# A minibinder against a Chloroflexota nucleoside 2-deoxyribosyltransferase

The target is a nucleoside 2-deoxyribosyltransferase from Chloroflexota. Its site is a mostly helical surface, with aliphatic and aromatic side chains bordered by charged residues and short loops.

Target sequence: MKIFIAGIMQGSKKGKGIQEQDYRQIIRDAIKINHPDAEIVDPFSLFPNSVEYDDQRAKEVLFAMGAEAGSADVVIAYLPEASMGTALEIIRAYDNGKTIISISPMEENWVIRAVSAKIFPTLDEFCNWIQQAQLQEL

Starting binder, 63 residues: SRRERRERKLAELRRMAEELGDDMFAEMVYALEVTADDLSDEEFDRYFDLLRRLFDQFMAAQQ

A model of the two together, with the target as the first chain:
């Protein structure tokens, strides 16, 4: 089973720093407890320096991440707020009929409700659920 | 022209985003805008149709 972790990678308001990415490790660790053989695709580990890229390279990374999201079996979307990069990853996965699980306080957002098989308002709730869930049953 | 056709579709999507007031839909339209030049006409039209279907589903759900 291939699982893609979608979420904000670039988020510095005042520089080229990458926003806190602990959620990716937390999600990965929680999945592995009950799905130890899952192939987890994390765009941050693939392109850790993407904030340093020029405009053309940044577009190439954006497309590559969208393609990885569209080819996964499950997308875990971390959405503390709306973001364009995550929206593209969701579009690609939804278009290909893939399962989307969203972690977002925007529980009433109509798009998130329309595209998600499951919505968890917090990371902790997702982690508690995924450690006992059978993803293949979704 | 090809460019004019795409701009008409993007303008339509922007109007849909304004009508919905949904932040995620607006970001999905923006994603298409920033990637449009790198998409074939077929890919562009596929994403346009997807976003239009999502809009139509929302409008139907508001009955």
């Amino acid at each position: 089973m291939k699982i893609f972790i979608a979420g904000i990678m670039q988020g510095s308001k005042k520089g080229k720093g990458i926003q806190e990415q602990d959620y990716r490790q937390i999600i990965r660790d929680a999945i592995k407890i009950n799905h130890p053989d899952a192939e987890i695709v994390d765009p941050f580990s693939l392109f850790p320096n993407s904030v340093e890229y020029d405009d053309q390279r940044a577009k190439e990374v954006l497309f590559a991440m969208g393609a990885e999201a569209g080819s996964a079996d499950v997308v875990i979307a971390y959405l503390p707020e709306a973001s364009m990069g995550t929206a593209l990853e969701i579009i690609r996965a939804y278009d290909n009929g893939k399962t989307i699980i969203s972690i977002s306080p925007m529980e009433e957002n109509w798009v998130i409700r329309a595209v998600s098989a499951k919505i968890f308002p917090t990371l902790d709730e997702f982690c508690n659920w995924i450690q006992q869930a059978q993803l293949q049953e979704l | 022209s090809r460019r004019e056709r795409r701009e008409r579709k993007l303008a339509e999507l922007r109007r849909m985003a304004e009508e919905l007031g949904d932040d995620m839909f607006a970001e999905m339209v923006y994603a298409l805008e920033v990637t449009a030049d790198d998409l074939s006409d077929e890919e562009f039209d596929r994403y346009f149709d997807l976003l239009r279907r999502l809009f139509d589903q929302f409008m139907a759900a508001q009955q």

All structures here, and all verdicts on whether a change strengthens, weakens or preserves binding, are computed rather than measured. Each candidate makes its replacements in the incumbent, the best binder so far.

## The loops around target A82 and N109

The D22N, D38E variant is predicted to bind far less strongly than the starting design. Binder D22 hydrogen-bonds to target N109 and the W110 backbone, while binder D38 forms a salt bridge with target K59. Both replacements are conservative, yet the candidate has no reliable pose, so its contacts cannot explain the loss.

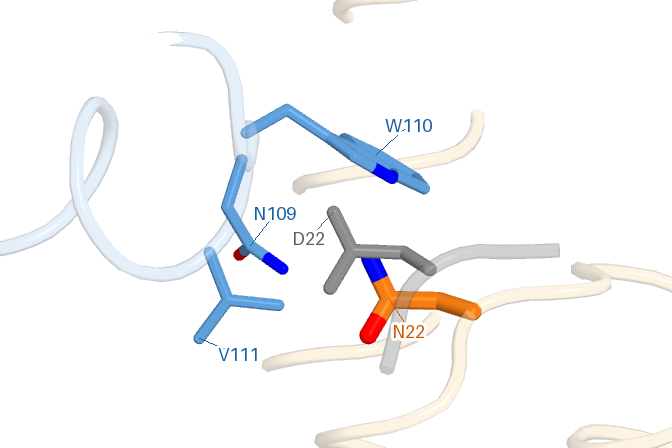
D22N beside target N109, W110 and V111, with the old side chain gray, the new one orange and target residues blue. Throughout, dashed lines are the polar contacts of just the one model drawn; only those that persist from model to model count as bonds in the text.

M24T with L50Y, applied to this binder, yields a much looser predicted binder. Binder M24 nests among target L79, A82, A87, N109, V111 and I112, and binder L50 lies against target I91, Y94 and D95. No clear pose emerges; threonine may underfill the first site, or tyrosine crowd the second.

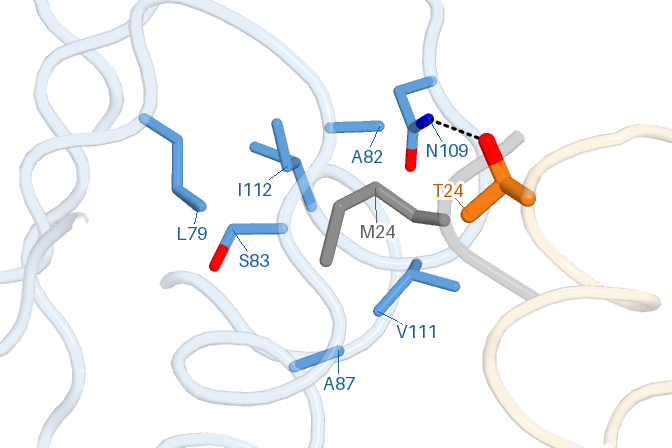
M24T among target L79, A82, A87, V111 and I112.

Grafting D22T and E27Q onto the incumbent is expected to loosen its grip sharply. Binder E27, on helix 2, lies along target A82 and S83 and hydrogen-bonds to the M84 backbone. Glutamine may be a poorer partner for that backbone, and threonine may miss the bonds of binder D22, though the new geometry is uncertain.

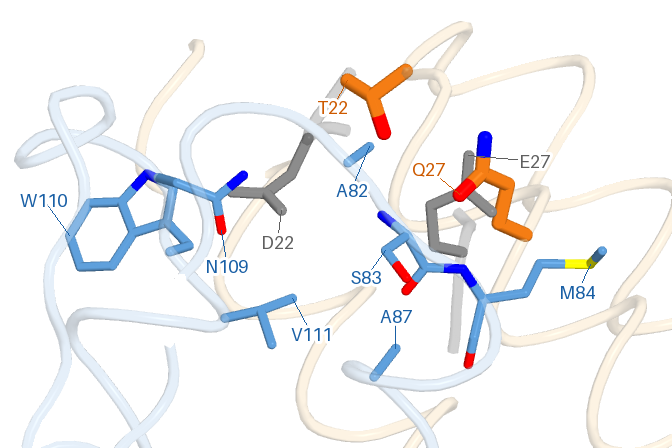
E27Q and D22T near target S83, M84, N109 and W110.

Computed affinity following D22E, E27K, T35D and L50R turns out far lower. The candidate, which cannot be placed reliably, reverses the charge facing the target M84 backbone. It also puts charges where binder T35 meets target F63 and binder L50 meets target I91, and these may be costly to bury.

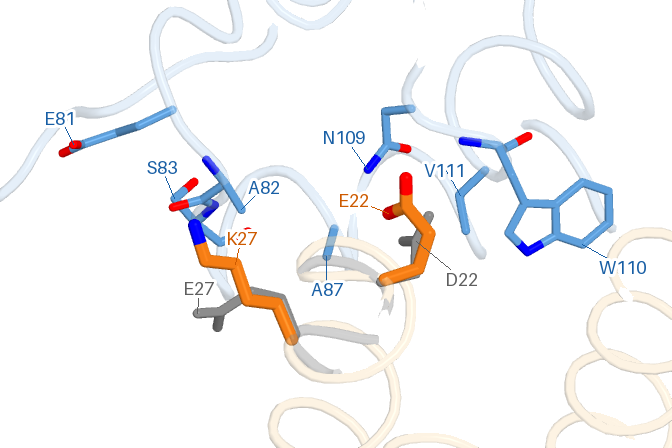
E27K and D22E, laid onto the incumbent's pose, near target E81, S83 and N109.

Predicted affinity after D22W, D23Q, M24Q and F25E stands below that of the incumbent. The binder adopts a different pose: its W22 and Q24 lean on target Y53, its E25 forms a salt bridge with target R57, and its Q23 has no lasting contact. Making binder M24 and F25 polar plausibly removes their fit to the greasy patch around target V111.

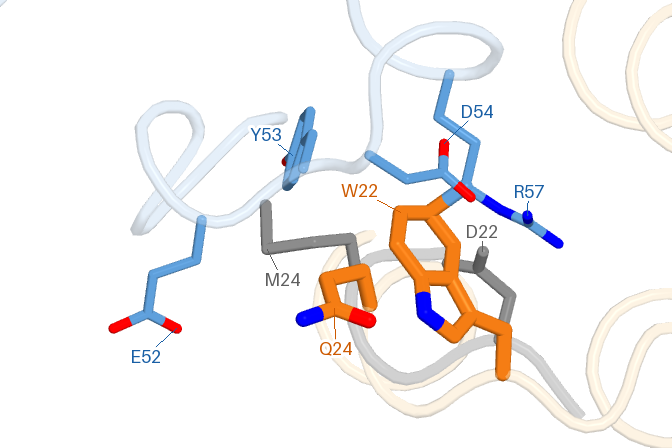
M24Q and D22W near target Y53 and R57, with the old binder laid onto the new pose.

## The hydrophobic face around target M84, I91 and V111

Binding is evaluated for F25I, A31T, Y47D and L50I, which together are predicted to hurt it. Binder A31 sits against target M84 and L88, while binder Y47, on helix 3, covers target I91 and hydrogen-bonds to R92. Aspartate would offer less nonpolar surface, and the branched replacements may fit awkwardly, but no dependable pose confirms this.

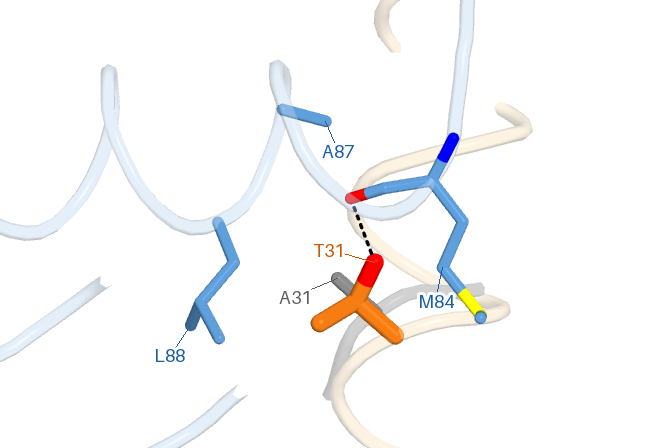
A31T facing target M84, A87 and L88.

The M24F, A31L variant is expected to bind much less strongly. Both replacements keep helix 2 hydrophobic but enlarge side chains already in contact with the target. The candidate finds no settled position, which suggests crowding at one or both sites.

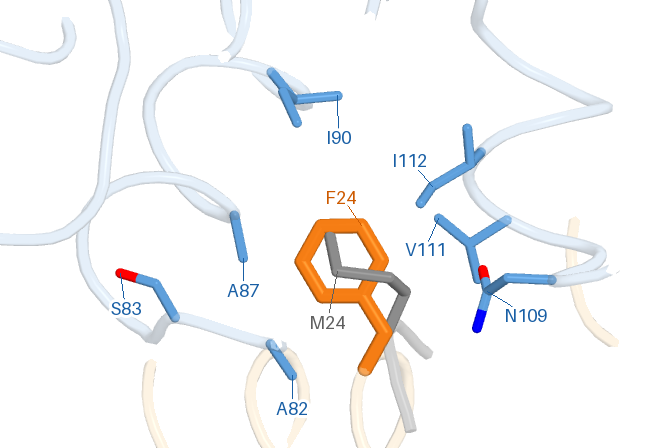
M24F among target A82, A87, I90, V111 and I112.

Applying M28W, A31F, R46Y and Y47L yields a far looser modelled binder, with no trustworthy pose. Binder M28 fits against target A87, I90, I91 and V111, and large rings there and one turn along may hold the helix away. Binder R46 also gives up the charge that pairs with target D95.

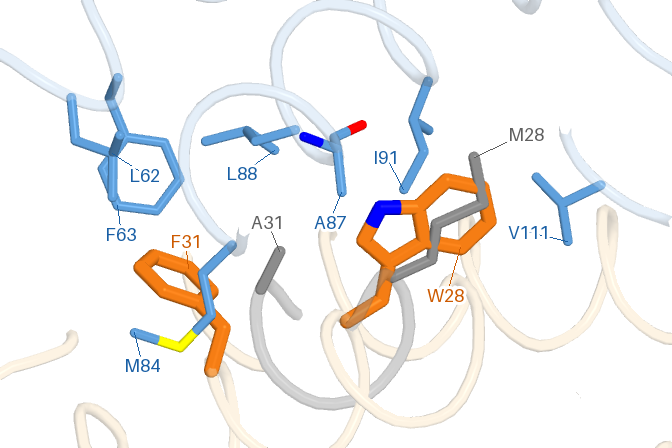
M28W and A31F opposite target F63, M84, L88 and I91.

Grafting M24N and Y30S onto the incumbent greatly loosens its predicted grip. Asparagine brings an amide to the largely nonpolar pocket that holds binder M24, and serine removes the ring resting on target M84. Lost hydrophobic burial is a likely cause, though the new contacts are unresolved.

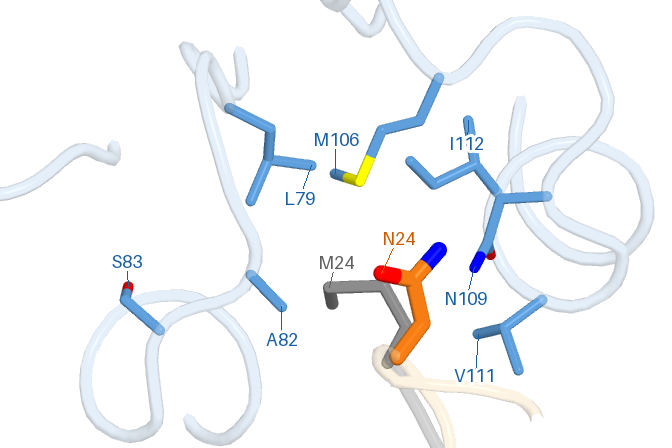
M24N, laid onto the incumbent's pose, among target L79, A82, V111 and I112.

Modelled affinity following D22M, V34E, D38Q and L51M turns out much lower. Binder positions 22 and 38 lose the groups that bond to target N109 and K59, and binder V34 becomes charged beside target M84. Binder L51 only grazes target I91 to begin with. Without a firm pose, no single cause stands out.

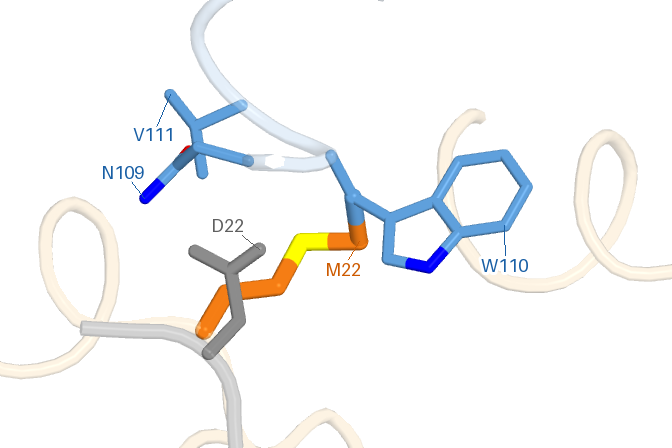
D22M beside target N109, W110 and V111.

Expected affinity after M24V and R46N stands below the incumbent's. Valine is nonpolar but may reach less deeply toward target L79 and I112, and asparagine cannot keep the salt bridge to target D95. Where this candidate sits is uncertain.

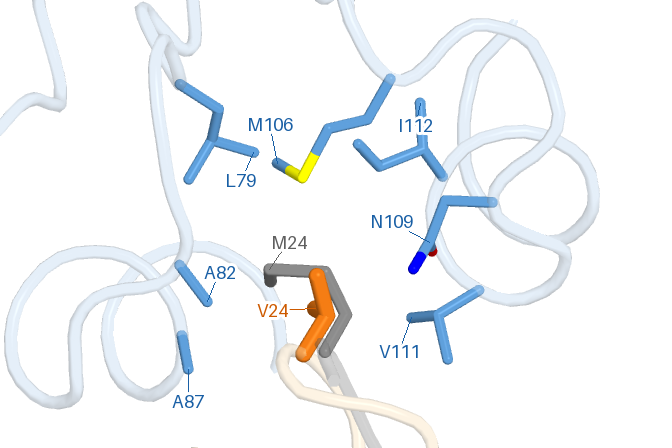
M24V among target L79, A87, V111 and I112.

Evaluated together, F25V, E27F, D38E and L50R hurt predicted binding badly and leave the pose undefined. Phenylalanine cannot supply the side-chain hydrogen bond from binder E27 to target M84. Less cover over target V111 and a charge beside target I91 may add to the cost. The starting design remains the incumbent.

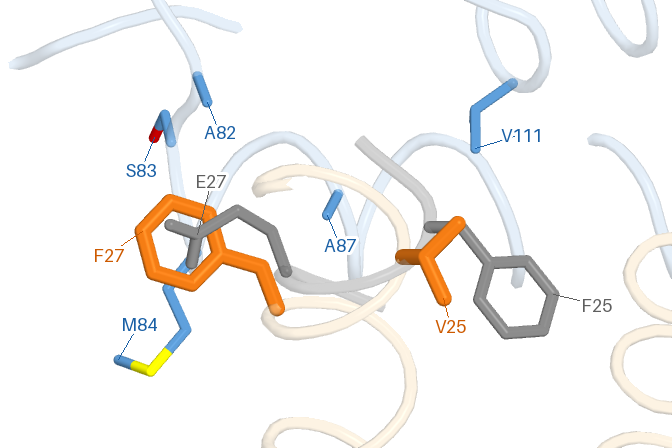
E27F and F25V near target A82, S83, M84 and V111.

## From target F63 across to W110

The D38Y, F58W variant is predicted to bind more strongly. At the end of helix 2, binder Y38 trades the salt bridge for packing along target K59, E60 and F63, and binder V34 now reaches target K59 too. Binder W58 keeps the contact with target W110 using a larger ring. Broader aromatic surfaces may suit both ends of the site, though neither replacement is tested alone. Both are carried forward.

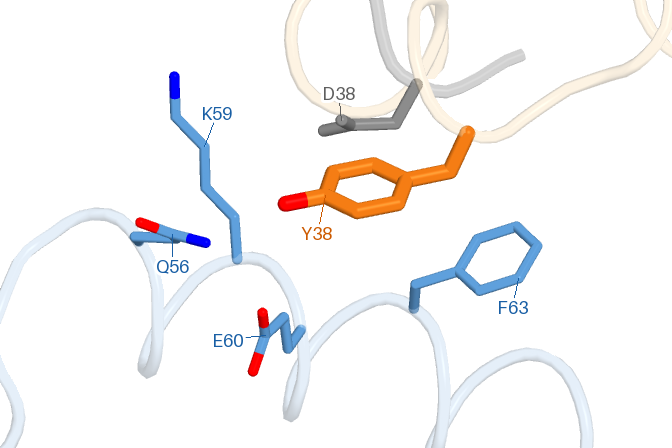
D38Y beside target Q56, K59, E60 and F63.

F25A and Y47K, applied to this new incumbent, yield a much looser predicted binder that lacks a convincing pose. Alanine removes the ring lying on target V111. Binder Y47 here touches target R92 and D95, and lysine in its place may lose packing and repel the arginine.

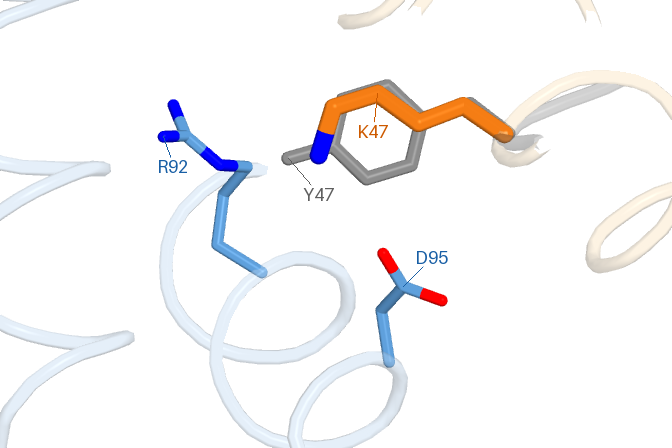
Y47K, laid onto the incumbent's pose, beside target R92 and D95.

Grafting on E27D and A31P is expected to loosen the incumbent's grip severely. Aspartate may be too short to reach the target M84 backbone, and proline is likely to distort helix 2 where it faces target L88. No reliable structure distinguishes the two explanations.

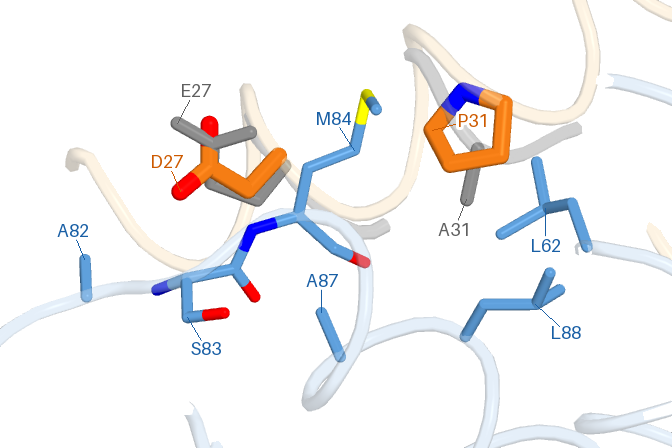
E27D and A31P near target S83, M84 and L88.

Computed affinity following M24L, M28F, Y38D and L50I turns out far lower, and the placement is unclear. The return to aspartate removes the ring from target K59, E60 and F63. Rigid phenylalanine and branched isoleucine may also fit around target I91 less well than binder M28 and L50 do.

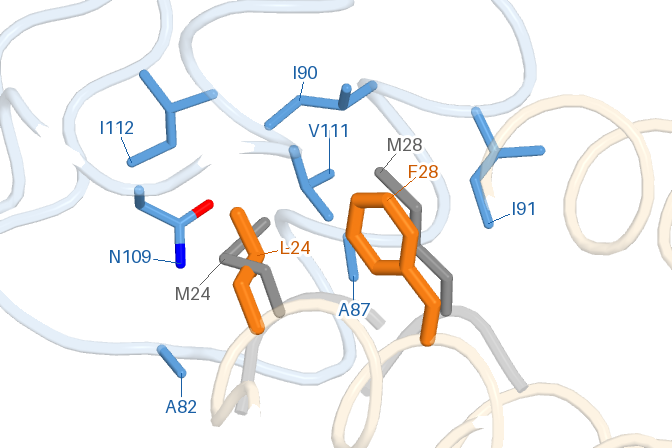
M24L and M28F among target A87, I90, I91 and V111.

Predicted affinity after A31S and T35M stands below that of the incumbent. Binder S31 still touches target M84 and L88, and binder M35 extends the threonine's contact with target L62 to F63 and L88. These contacts do not explain the drop, although burying a hydroxyl could be costly.

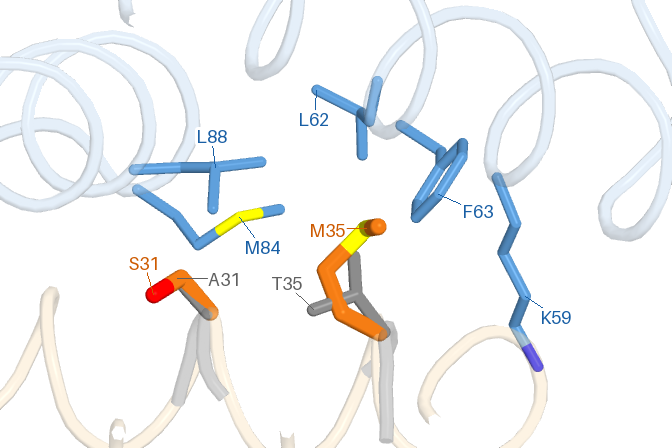
T35M and A31S facing target L62, F63, M84 and L88.

Binding is evaluated for Y30I and L39F, which are predicted to help it greatly. Binder I30 stays on target M84, while binder F39, in the loop after helix 2, spans target F63 and R92, where leucine met only F63. Binder T35 picks up target F63, and binder R46 exchanges packing on target D95 for a hydrogen bond to its backbone. The ring may fill a gap between target helices, but the gain belongs to the pair, and both enter the incumbent.

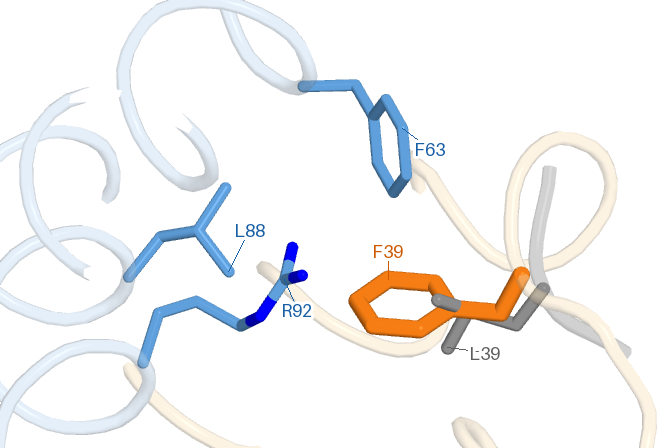
L39F beside target F63, L88 and R92.

The L20S, D22N, M24L, Y47L variant is expected to bind more strongly and becomes the incumbent. Binder S20 and N22 now rest against target W110, with N22 preserving the hydrogen bond to target N109. Binder L24 keeps the methionine's nonpolar partners but loses target N109. Binder L47 leaves target L88 and I91, retains R92 and adds D95, while binder L51 gains target I91 and binder F25 gains target W110. Better enclosure of that tryptophan may explain the gain. D22N, M24L and Y47L each appear in an earlier losing candidate, so a failed combination does not condemn every replacement in it.

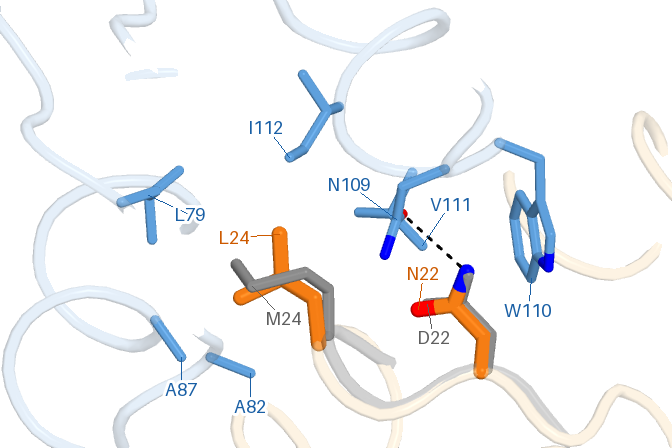
M24L and D22N among target L79, A87, N109, W110 and V111.

## The whole interface

The best design overall carries L20S, D22N, M24L, Y30I, D38Y, L39F, Y47L and F58W, and is predicted to bind far more strongly than the start.

Final sequence: SRRERRERKLAELRRMAEESGNDLFAEMVIALEVTADYFSDEEFDRLFDLLRRLFDQWMAAQQ

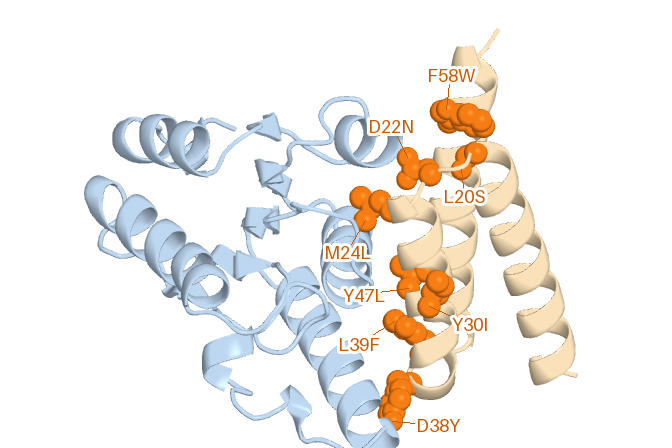
The final complex, with the target pale blue, the binder pale orange and side chains that differ from the start as orange spheres.

The predictions favor a binder whose helix 2 lays moderately sized nonpolar side chains across the middle of the site: leucine or methionine at 24 toward target L79 and I112, methionine at 28 against target I90 and I91, and a small alanine at 31 against target L88. Binder I30 and V34 cover target M84, and the leucines of helix 3 line target I91 and Y94.

Aromatic bulk is favored at the ends, with binder Y38 and F39 around target F63, and binder F25 and W58 around target W110. The best designs also keep their polar anchors: asparagine or aspartate at 22 for target N109, glutamate at 27 for the target M84 backbone, and arginine at 46 for target D95.

The predictions disfavor polar, beta-branched or aromatic residues at binder position 24, rings at 28, anything larger than alanine at 31, loss of E27 or F25, and new charges on the nonpolar face. Every candidate combines replacements, so each of these preferences is an inference from groups of changes.